A lone phenylalanine, set in a helix beside an arginine, was the most distinctive residue of this site on a diacylglycerol kinase family protein from Sphingomonas sp. The binder was an antibody Fv. All structures and binding effects described here were computed, and none were measured.

Target: MDTLPRSAALVVNTKSRRGQDAFRDACRLLREAGVELISAHPVPKPDQLVKTVCEVVRDGAPMVIIGGGDGSLSSSVDHLVGTDAVFAVLPLGT

Starting design: VH: EVQLQESGPGLVKPGGSLSLSCAASGFTVDESYMSWVRQTPERGLEWVAYIIAYIDVPYAPSTVKGRFTVSRDNAKNTLYLQMNSLTSEDTAVYYCAANKGGSGTIFAYWGQGTLVTVSS VL: DIQMTQSPASLSASVGDRVTITCRASENIKDRLAWYQQKPGKSPKLLVYNADTLDEGVPSRFSGSGSGTDFSLTISSLQPEDFATYYCQHGDYKHWTFGSGTKLEIK

In silico complex, binder last:
Amino acid sequence: MDTLPRSAALVVNTKSRRGQDAFRDACRLLREAGVELISAHPVPKPDQLVKTVCEVVRDGAPMVIIGGGDGSLSSSVDHLVGTDAVFAVLPLGT
Amino acid sequence: EVQLQESGPGLVKPGGSLSLSCAASGFTVDESYMSWVRQTPERGLEWVAYIIAYIDVPYAPSTVKGRFTVSRDNAKNTLYLQMNSLTSEDTAVYYCAANKGGSGTIFAYWGQGTLVTVSS
Amino acid sequence: DIQMTQSPASLSASVGDRVTITCRASENIKDRLAWYQQKPGKSPKLLVYNADTLDEGVPSRFSGSGSGTDFSLTISSLQPEDFATYYCQHGDYKHWTFGSGTKLEIK
Repeated sequence: MDTLPRSAALVVNTKSRRGQDAFRDACRLLREAGVELISAHPVPKPDQLVKTVCEVVRDGAPMVIIGGGDGSLSSSVDHLVGTDAVFAVLPLGT
Repeated sequence: EVQLQESGPGLVKPGGSLSLSCAASGFTVDESYMSWVRQTPERGLEWVAYIIAYIDVPYAPSTVKGRFTVSRDNAKNTLYLQMNSLTSEDTAVYYCAANKGGSGTIFAYWGQGTLVTVSS
Repeated sequence: DIQMTQSPASLSASVGDRVTITCRASENIKDRLAWYQQKPGKSPKLLVYNADTLDEGVPSRFSGSGSGTDFSLTISSLQPEDFATYYCQHGDYKHWTFGSGTKLEIK
């Protein structure tokens, strides 16, 4: 079984104030869990979420962690089928 | 308008320490990927420090790791480079740089540079 | 580690000439390459990123091309203000590597 990359970009939907707080909590929790964050992206607009993930993959992130509510996570994954990057999901309940 | 201004030039003896500052305007340092890049005629351009947007996680290459630490003060909108255990190989022009958008892979804005000389 | 090999180290040209500068990566870096211009006594200025995308405000006579390991910067009609040193750069969040530069001089 292959190990996951230790380095990741974090992309979080931050449409609400709770989303912005969750972004900073996600950064802290991932670092405490031993994840090397190479970039962090709070994204307030859902239509910019997919664009941001695509840019991060293009820039060479070995793993992209996508945080947010279930709906935004589902739509983001659908647009990313066929990329080389490893994706992980961080549910950040609203 | 984005502007970056490094502290003035420094002269330090081998084994010494120096802290550089970079005052930023036209953007907030907390929301930006910030870097230090140095330059010599012999070695050219070399990245020596990087700090991620939104979090205070510094990175440095193995050539200076443990000796160079980047940090920022969001209240002063200022980036710092702490340089310890300096040798003559650290003599260079040091640039403060910022990255555009959500990417840390390019250096979109540069300061004017400041000369650091390590000499006895 | 990825190494960037730039050529030529220096180049002489006249105003109006078409100039091409090359950069070779030691391994496949896809399109993760940028070009910078530096004039004497000045800091570098970003020209091109993602191999072929011009930064805002860069004159259209500049163009970047290539992918994988072989990249070039072309100036279609050299202007007096284009005499400078040009650097390529690879970055992927973990490594940032610059080429050694190409000095472009007036003939």

Numbering is sequential along each chain. Antibody residues are marked heavy or light, and unmarked ones belong to the target.

## Variant 1

Heavy I52R + heavy Y59E + light R32N replaced, respectively, an isoleucine against L37, I38 and S39, a tyrosine against E36, and an arginine against D59. The variant ranked worse than the starting design. Heavy R52 reached only I38, and light N32 lost D59. Heavy E59 put a negative charge near E36, probably causing repulsion.

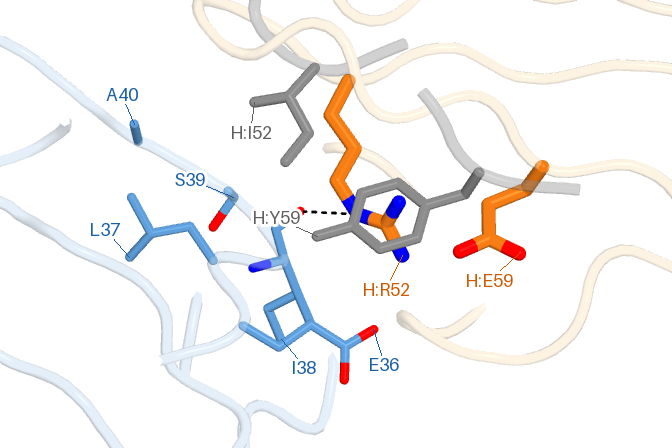
Heavy I52R + heavy Y59E near E36 to A40, with old side chains gray, new ones orange and target residues blue. Each close-up shows one of several predicted models, with close polar atoms joined by dashes; a bond that most other predictions lack is treated as absent in the text.

## Variant 2

Heavy Y50G + heavy Y54R removed two tyrosines, the first hydrogen-bonded to the I38 backbone and the second resting on F23 and P42. The pair was predicted to diminish binding. Heavy G50 made no stable contact. Heavy R54 still reached F23 and P42, but a charged chain may suit those nonpolar rings less well.

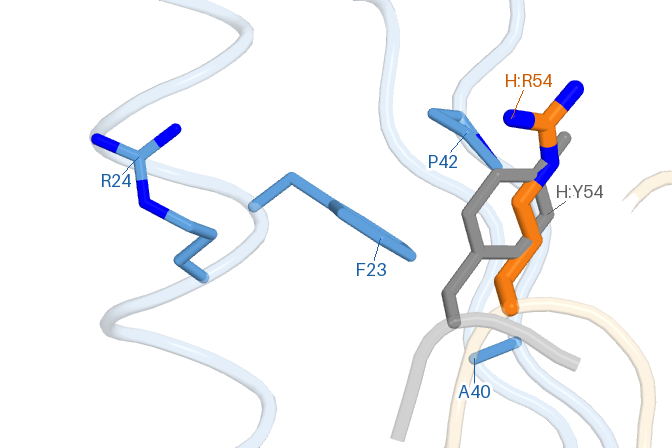
Heavy Y54R with F23, R24, A40 and P42.

## Variant 3

In heavy I55Y + light Y93V, the outgoing isoleucine had touched C27 and L37, and the tyrosine I38, S39 and D59. This was a poorer predicted binder. Heavy Y55 traded C27 for R31 and the V35 backbone. Light V93 lost S39, perhaps for lack of reach.

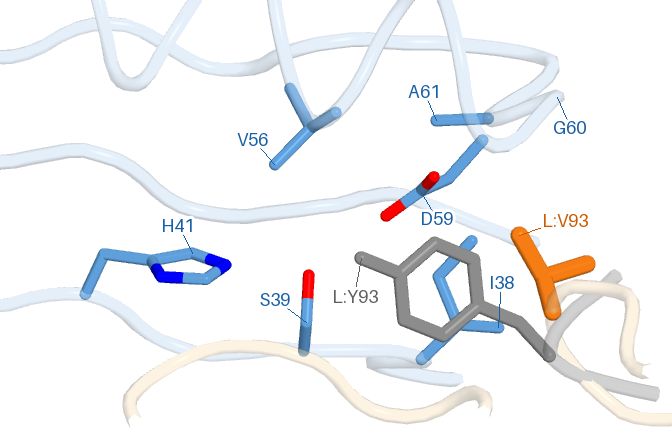
Light Y93V with I38, S39, D59 and G60.

## Variant 4

Next came heavy Y33V + heavy V57T + heavy G102P + light D92T. Heavy Y33 had contacted S39 and A40, heavy V57 had touched R31, heavy G102 had a backbone hydrogen bond to H41, and light D92 had grazed D59.

The variant ranked better and became the current lead. Heavy P102 kept the H41 bond and added contact with T52 and E55, while heavy V33 and heavy T57 touched little. Proline may have steadied the loop, and light T92 removed a negative charge near D59, but neither effect was isolated.

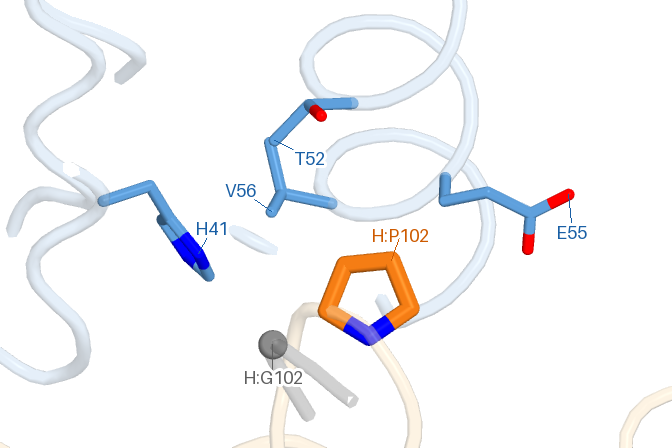
Heavy G102P with H41, T52, E55 and V56.

## Variant 5

Heavy Y54K + light Y93W changed the tyrosine on F23 and P42 and the one now covering I38, G60, A61 and P62. It ranked worse than the current lead. Heavy K54 lost P42, and light W93 left G60 and A61 for S7, suggesting a less snug fit at both spots.

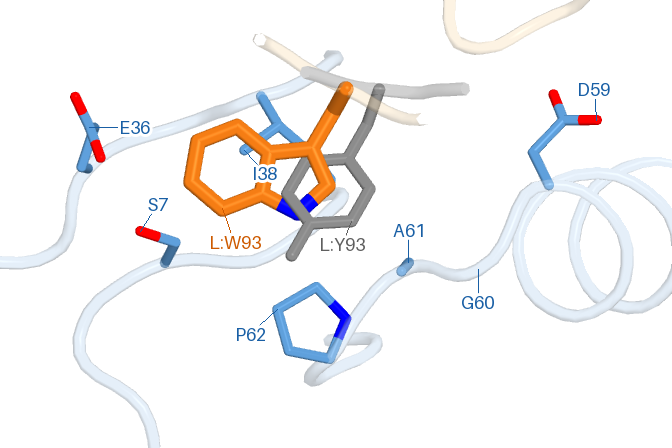
Light Y93W with S7, I38, G60, A61 and P62.

## Variant 6

Heavy Y54I + light T92K altered the ring against F23 and P42 and a threonine at the edge of D59. Predicted binding fell sharply. Heavy I54 touched F23 and R24 but missed P42, and light K92 formed no salt bridge with D59. Heavy Y59 also lost its hydrogen bonds, so the cost may have spread.

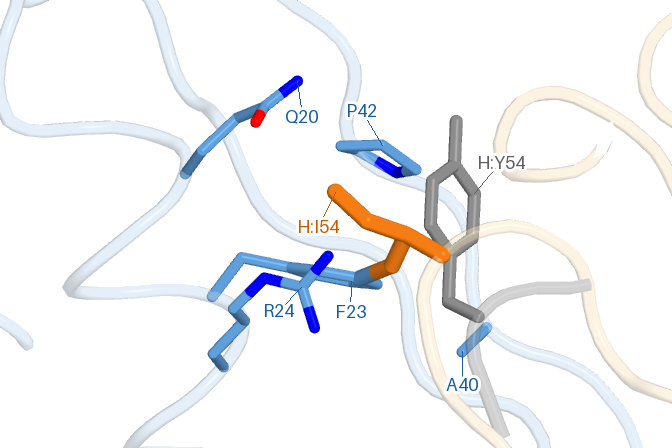
Heavy Y54I with F23, R24 and P42.

## Variant 7

This variant carried heavy I52T + light D31H + light T92I + light Y93K. Previously, heavy I52 met I38, light D31 paired with R58, light T92 skimmed D59, and light Y93 covered I38 and G60 to P62.

It was a much poorer predicted binder. The R58 salt bridge vanished, and heavy T52 and light K93 made only slight contact. Light I92 reached R58, which apparently could not offset those losses.

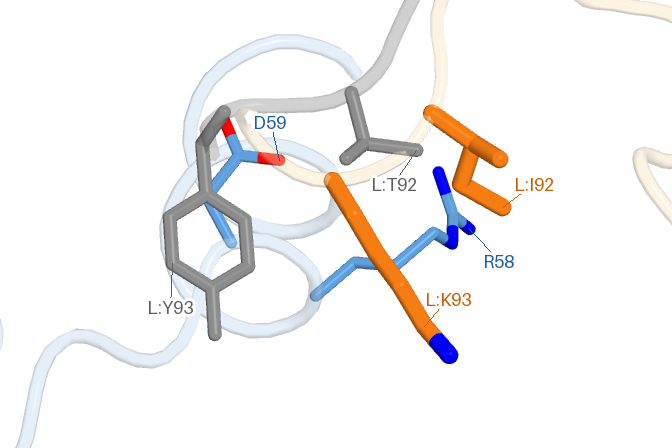
Light Y93K + light T92I near R58 and D59, with the old binder laid onto the new pose.

## Variant 8

Before heavy I55V + heavy T57I + light K94F, the isoleucine lay against C27, R31 and L37, the threonine brushed R31, and the lysine had no stable partner. The mutations were predicted to boost binding, giving a new lead.

Heavy V55 kept C27 and R31, heavy I57 met R31 and L37, and light F94 settled on I38. Light Y93 gained a hydrogen bond to S39. Better cover of the nonpolar I38 may have helped.

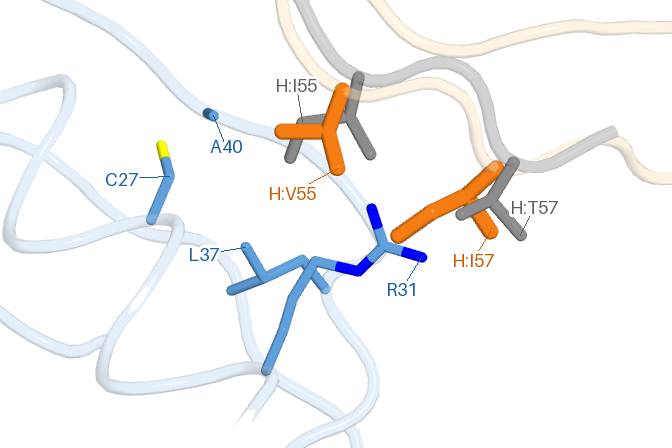
Heavy I55V + heavy T57I with C27, R31, L37 and A40.

## Variant 9

Heavy I52V + heavy Y54G + light R32G + light Y93F trimmed side chains that had engaged, in order, L37 and I38, F23 and P42, E55 and D59, and the patch around S39. The variant ranked far worse. No reliable pose emerged, so its contacts were unknown. Losing a ring, salt bridges and a hydroxyl together was plausibly too much.

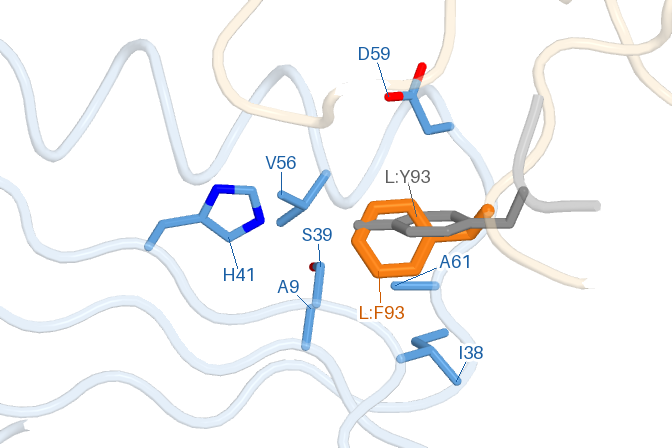
Light Y93F with I38, S39, V56, D59 and A61.

## Variant 10

Heavy Y54T + light T92S shortened the residue on F23 and P42 and the one against D59. The result was a poorer predicted binder. Heavy T54 kept both partners, and light S92 hydrogen-bonded to the D59 backbone. However, heavy I52 lost L37 and I38, hinting that the smaller side chain let its loop shift.

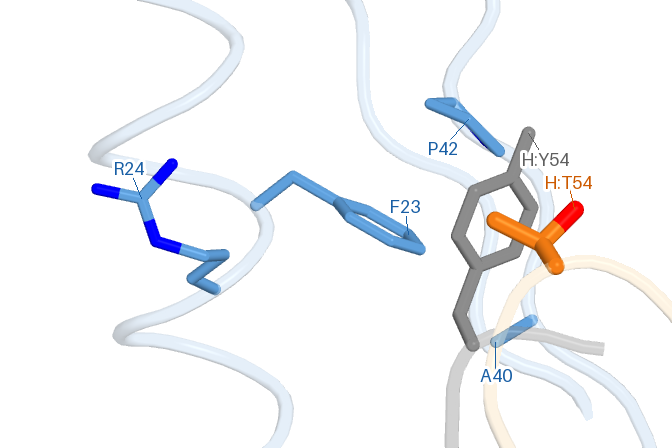
Heavy Y54T with F23, R24, A40 and P42.

## Variant 11

Heavy V33Q + heavy I57T replaced a valine with no stable contact and an isoleucine against R31 and L37. This variant ranked better and took over as the current lead. Heavy Q33 found no partner either, and heavy T57 only grazed R31. The contacts did not explain the gain.

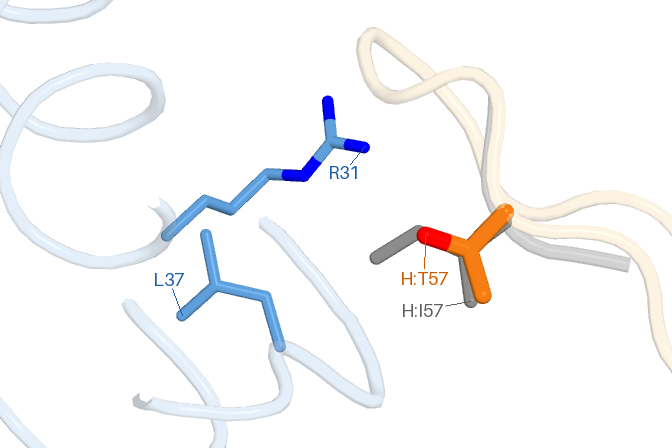
Heavy I57T with R31 and L37.

## Variant 12

Of the residues changed in heavy D30E + heavy G104A + light D55Q, only heavy D30 had a stable contact, a salt bridge to R24. Predicted binding was essentially unchanged, and the lead stayed. Heavy E30 lost the bridge, while heavy A104 gained a backbone hydrogen bond to D59, possibly an even trade.

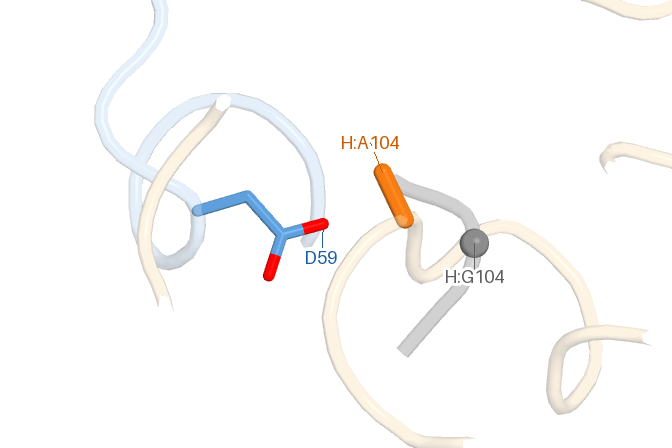
Heavy G104A with D59.

## Variant 13

Heavy D30E + heavy I52A + heavy K100L + light T92N changed residues that had, in turn, paired with R24, touched I38, lacked a partner and hydrogen-bonded to the D59 backbone. The set was predicted to diminish binding. Heavy E30 kept the bridge this time, and heavy L100 remained unengaged. Heavy A52 and light N92 retained only faint contacts, the likelier cause.

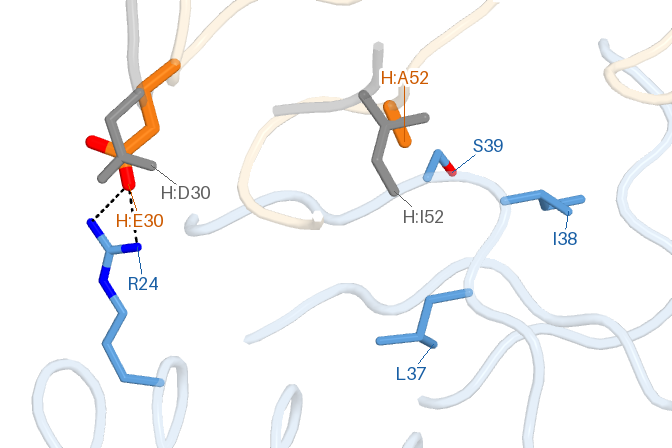
Heavy I52A + heavy D30E with R24, L37, I38 and S39.

## Variant 14

The mutations were heavy Y54W + heavy Y59L + light T92G + light F94L. Heavy Y54 had rested on F23, R24 and P42, heavy Y59 and light T92 had hydrogen-bonded to E36 and D59 respectively, and light F94 had touched I38.

The variant ranked far worse. Heavy W54 kept F23 and P42, and light L94 kept I38. Both hydrogen bonds disappeared, suggesting that nonpolar contact alone was insufficient.

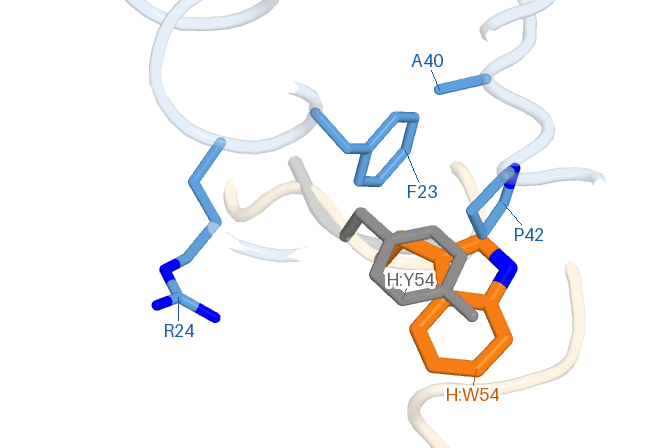
Heavy Y54W with F23, R24, A40 and P42.

## Variant 15

Heavy D30W + heavy T57I + heavy S103T + light K30V replaced, in order, a salt bridge to R24, a glancing contact with R31, and hydrogen bonds to D59 and the R58 backbone. It ranked about level with the current lead and was not kept. All those polar links were lost, but heavy I57 met R31 and L37, and heavy Y50 and heavy Y59 bonded to the backbone of I38 and L37, which may have compensated.

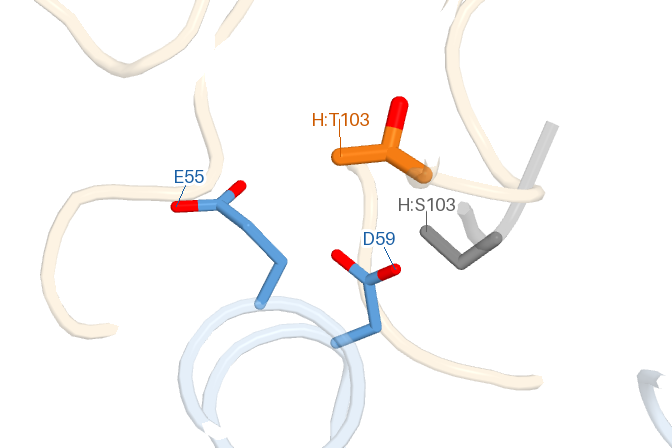
Heavy S103T with E55 and D59.

## Variant 16

In heavy D30W + heavy D56V + light Y93K, the outgoing aspartates had paired with R24 and skimmed R31, while the tyrosine had spanned I38, S39, V56 and D59 to A61. This was a far poorer predicted binder, with no trustworthy pose. Heavy D30W had been tolerated in variant 15, so suspicion fell on the other mutations, especially light Y93K, shared with variant 7.

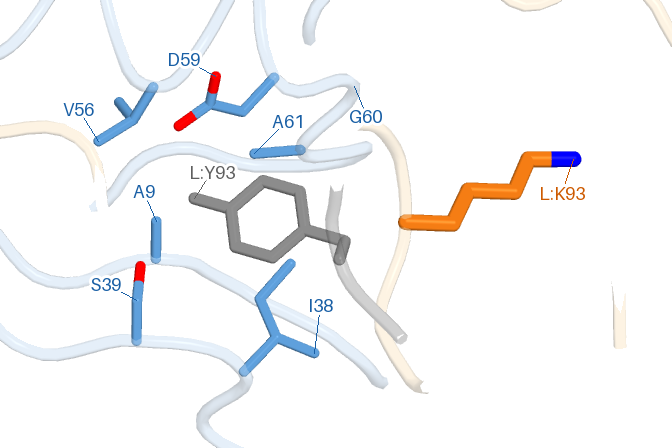
Light Y93K with I38, S39, V56, D59, G60 and A61.

## The best design and what the target favored

Variant 11 was the best design, ranking far better than the start, with a moderately confident predicted interface. It carried heavy Y33Q + heavy I55V + heavy V57T + heavy G102P + light D92T + light K94F.

Final design: VH: EVQLQESGPGLVKPGGSLSLSCAASGFTVDESQMSWVRQTPERGLEWVAYIIAYVDTPYAPSTVKGRFTVSRDNAKNTLYLQMNSLTSEDTAVYYCAANKGPSGTIFAYWGQGTLVTVSS VL: DIQMTQSPASLSASVGDRVTITCRASENIKDRLAWYQQKPGKSPKLLVYNADTLDEGVPSRFSGSGSGTDFSLTISSLQPEDFATYYCQHGTYFHWTFGSGTKLEIK

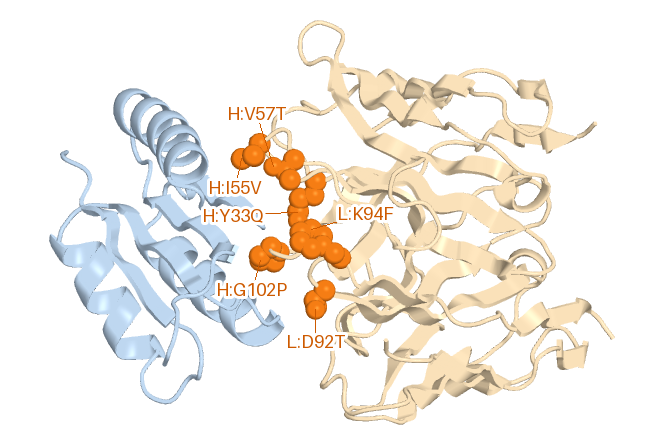
The final complex, with the target pale blue, the binder pale orange and side chains that differ from the start as orange spheres.

Mutations always came in groups, so preferences at single positions were inferred. The predictions favored tyrosine at heavy 54 against F23 and P42, tyrosine at light 93 across I38, S39, V56 and D59 to A61, and isoleucine at heavy 52 on I38. Every variant altering any of these ranked worse.

Around that core, they favored heavy V55 against C27 and R31, heavy P102 by H41 and E55, and light F94 on I38. The acidic residues were suited by hydrogen-bonding or positive partners: heavy Y59 for E36, and light T92 and light R32 for D59. The R24 salt bridge seemed dispensable, and heavy 57 showed no consistent preference. The predictions argued against a negative charge near E36, and against shrinking, enlarging or charging either core tyrosine.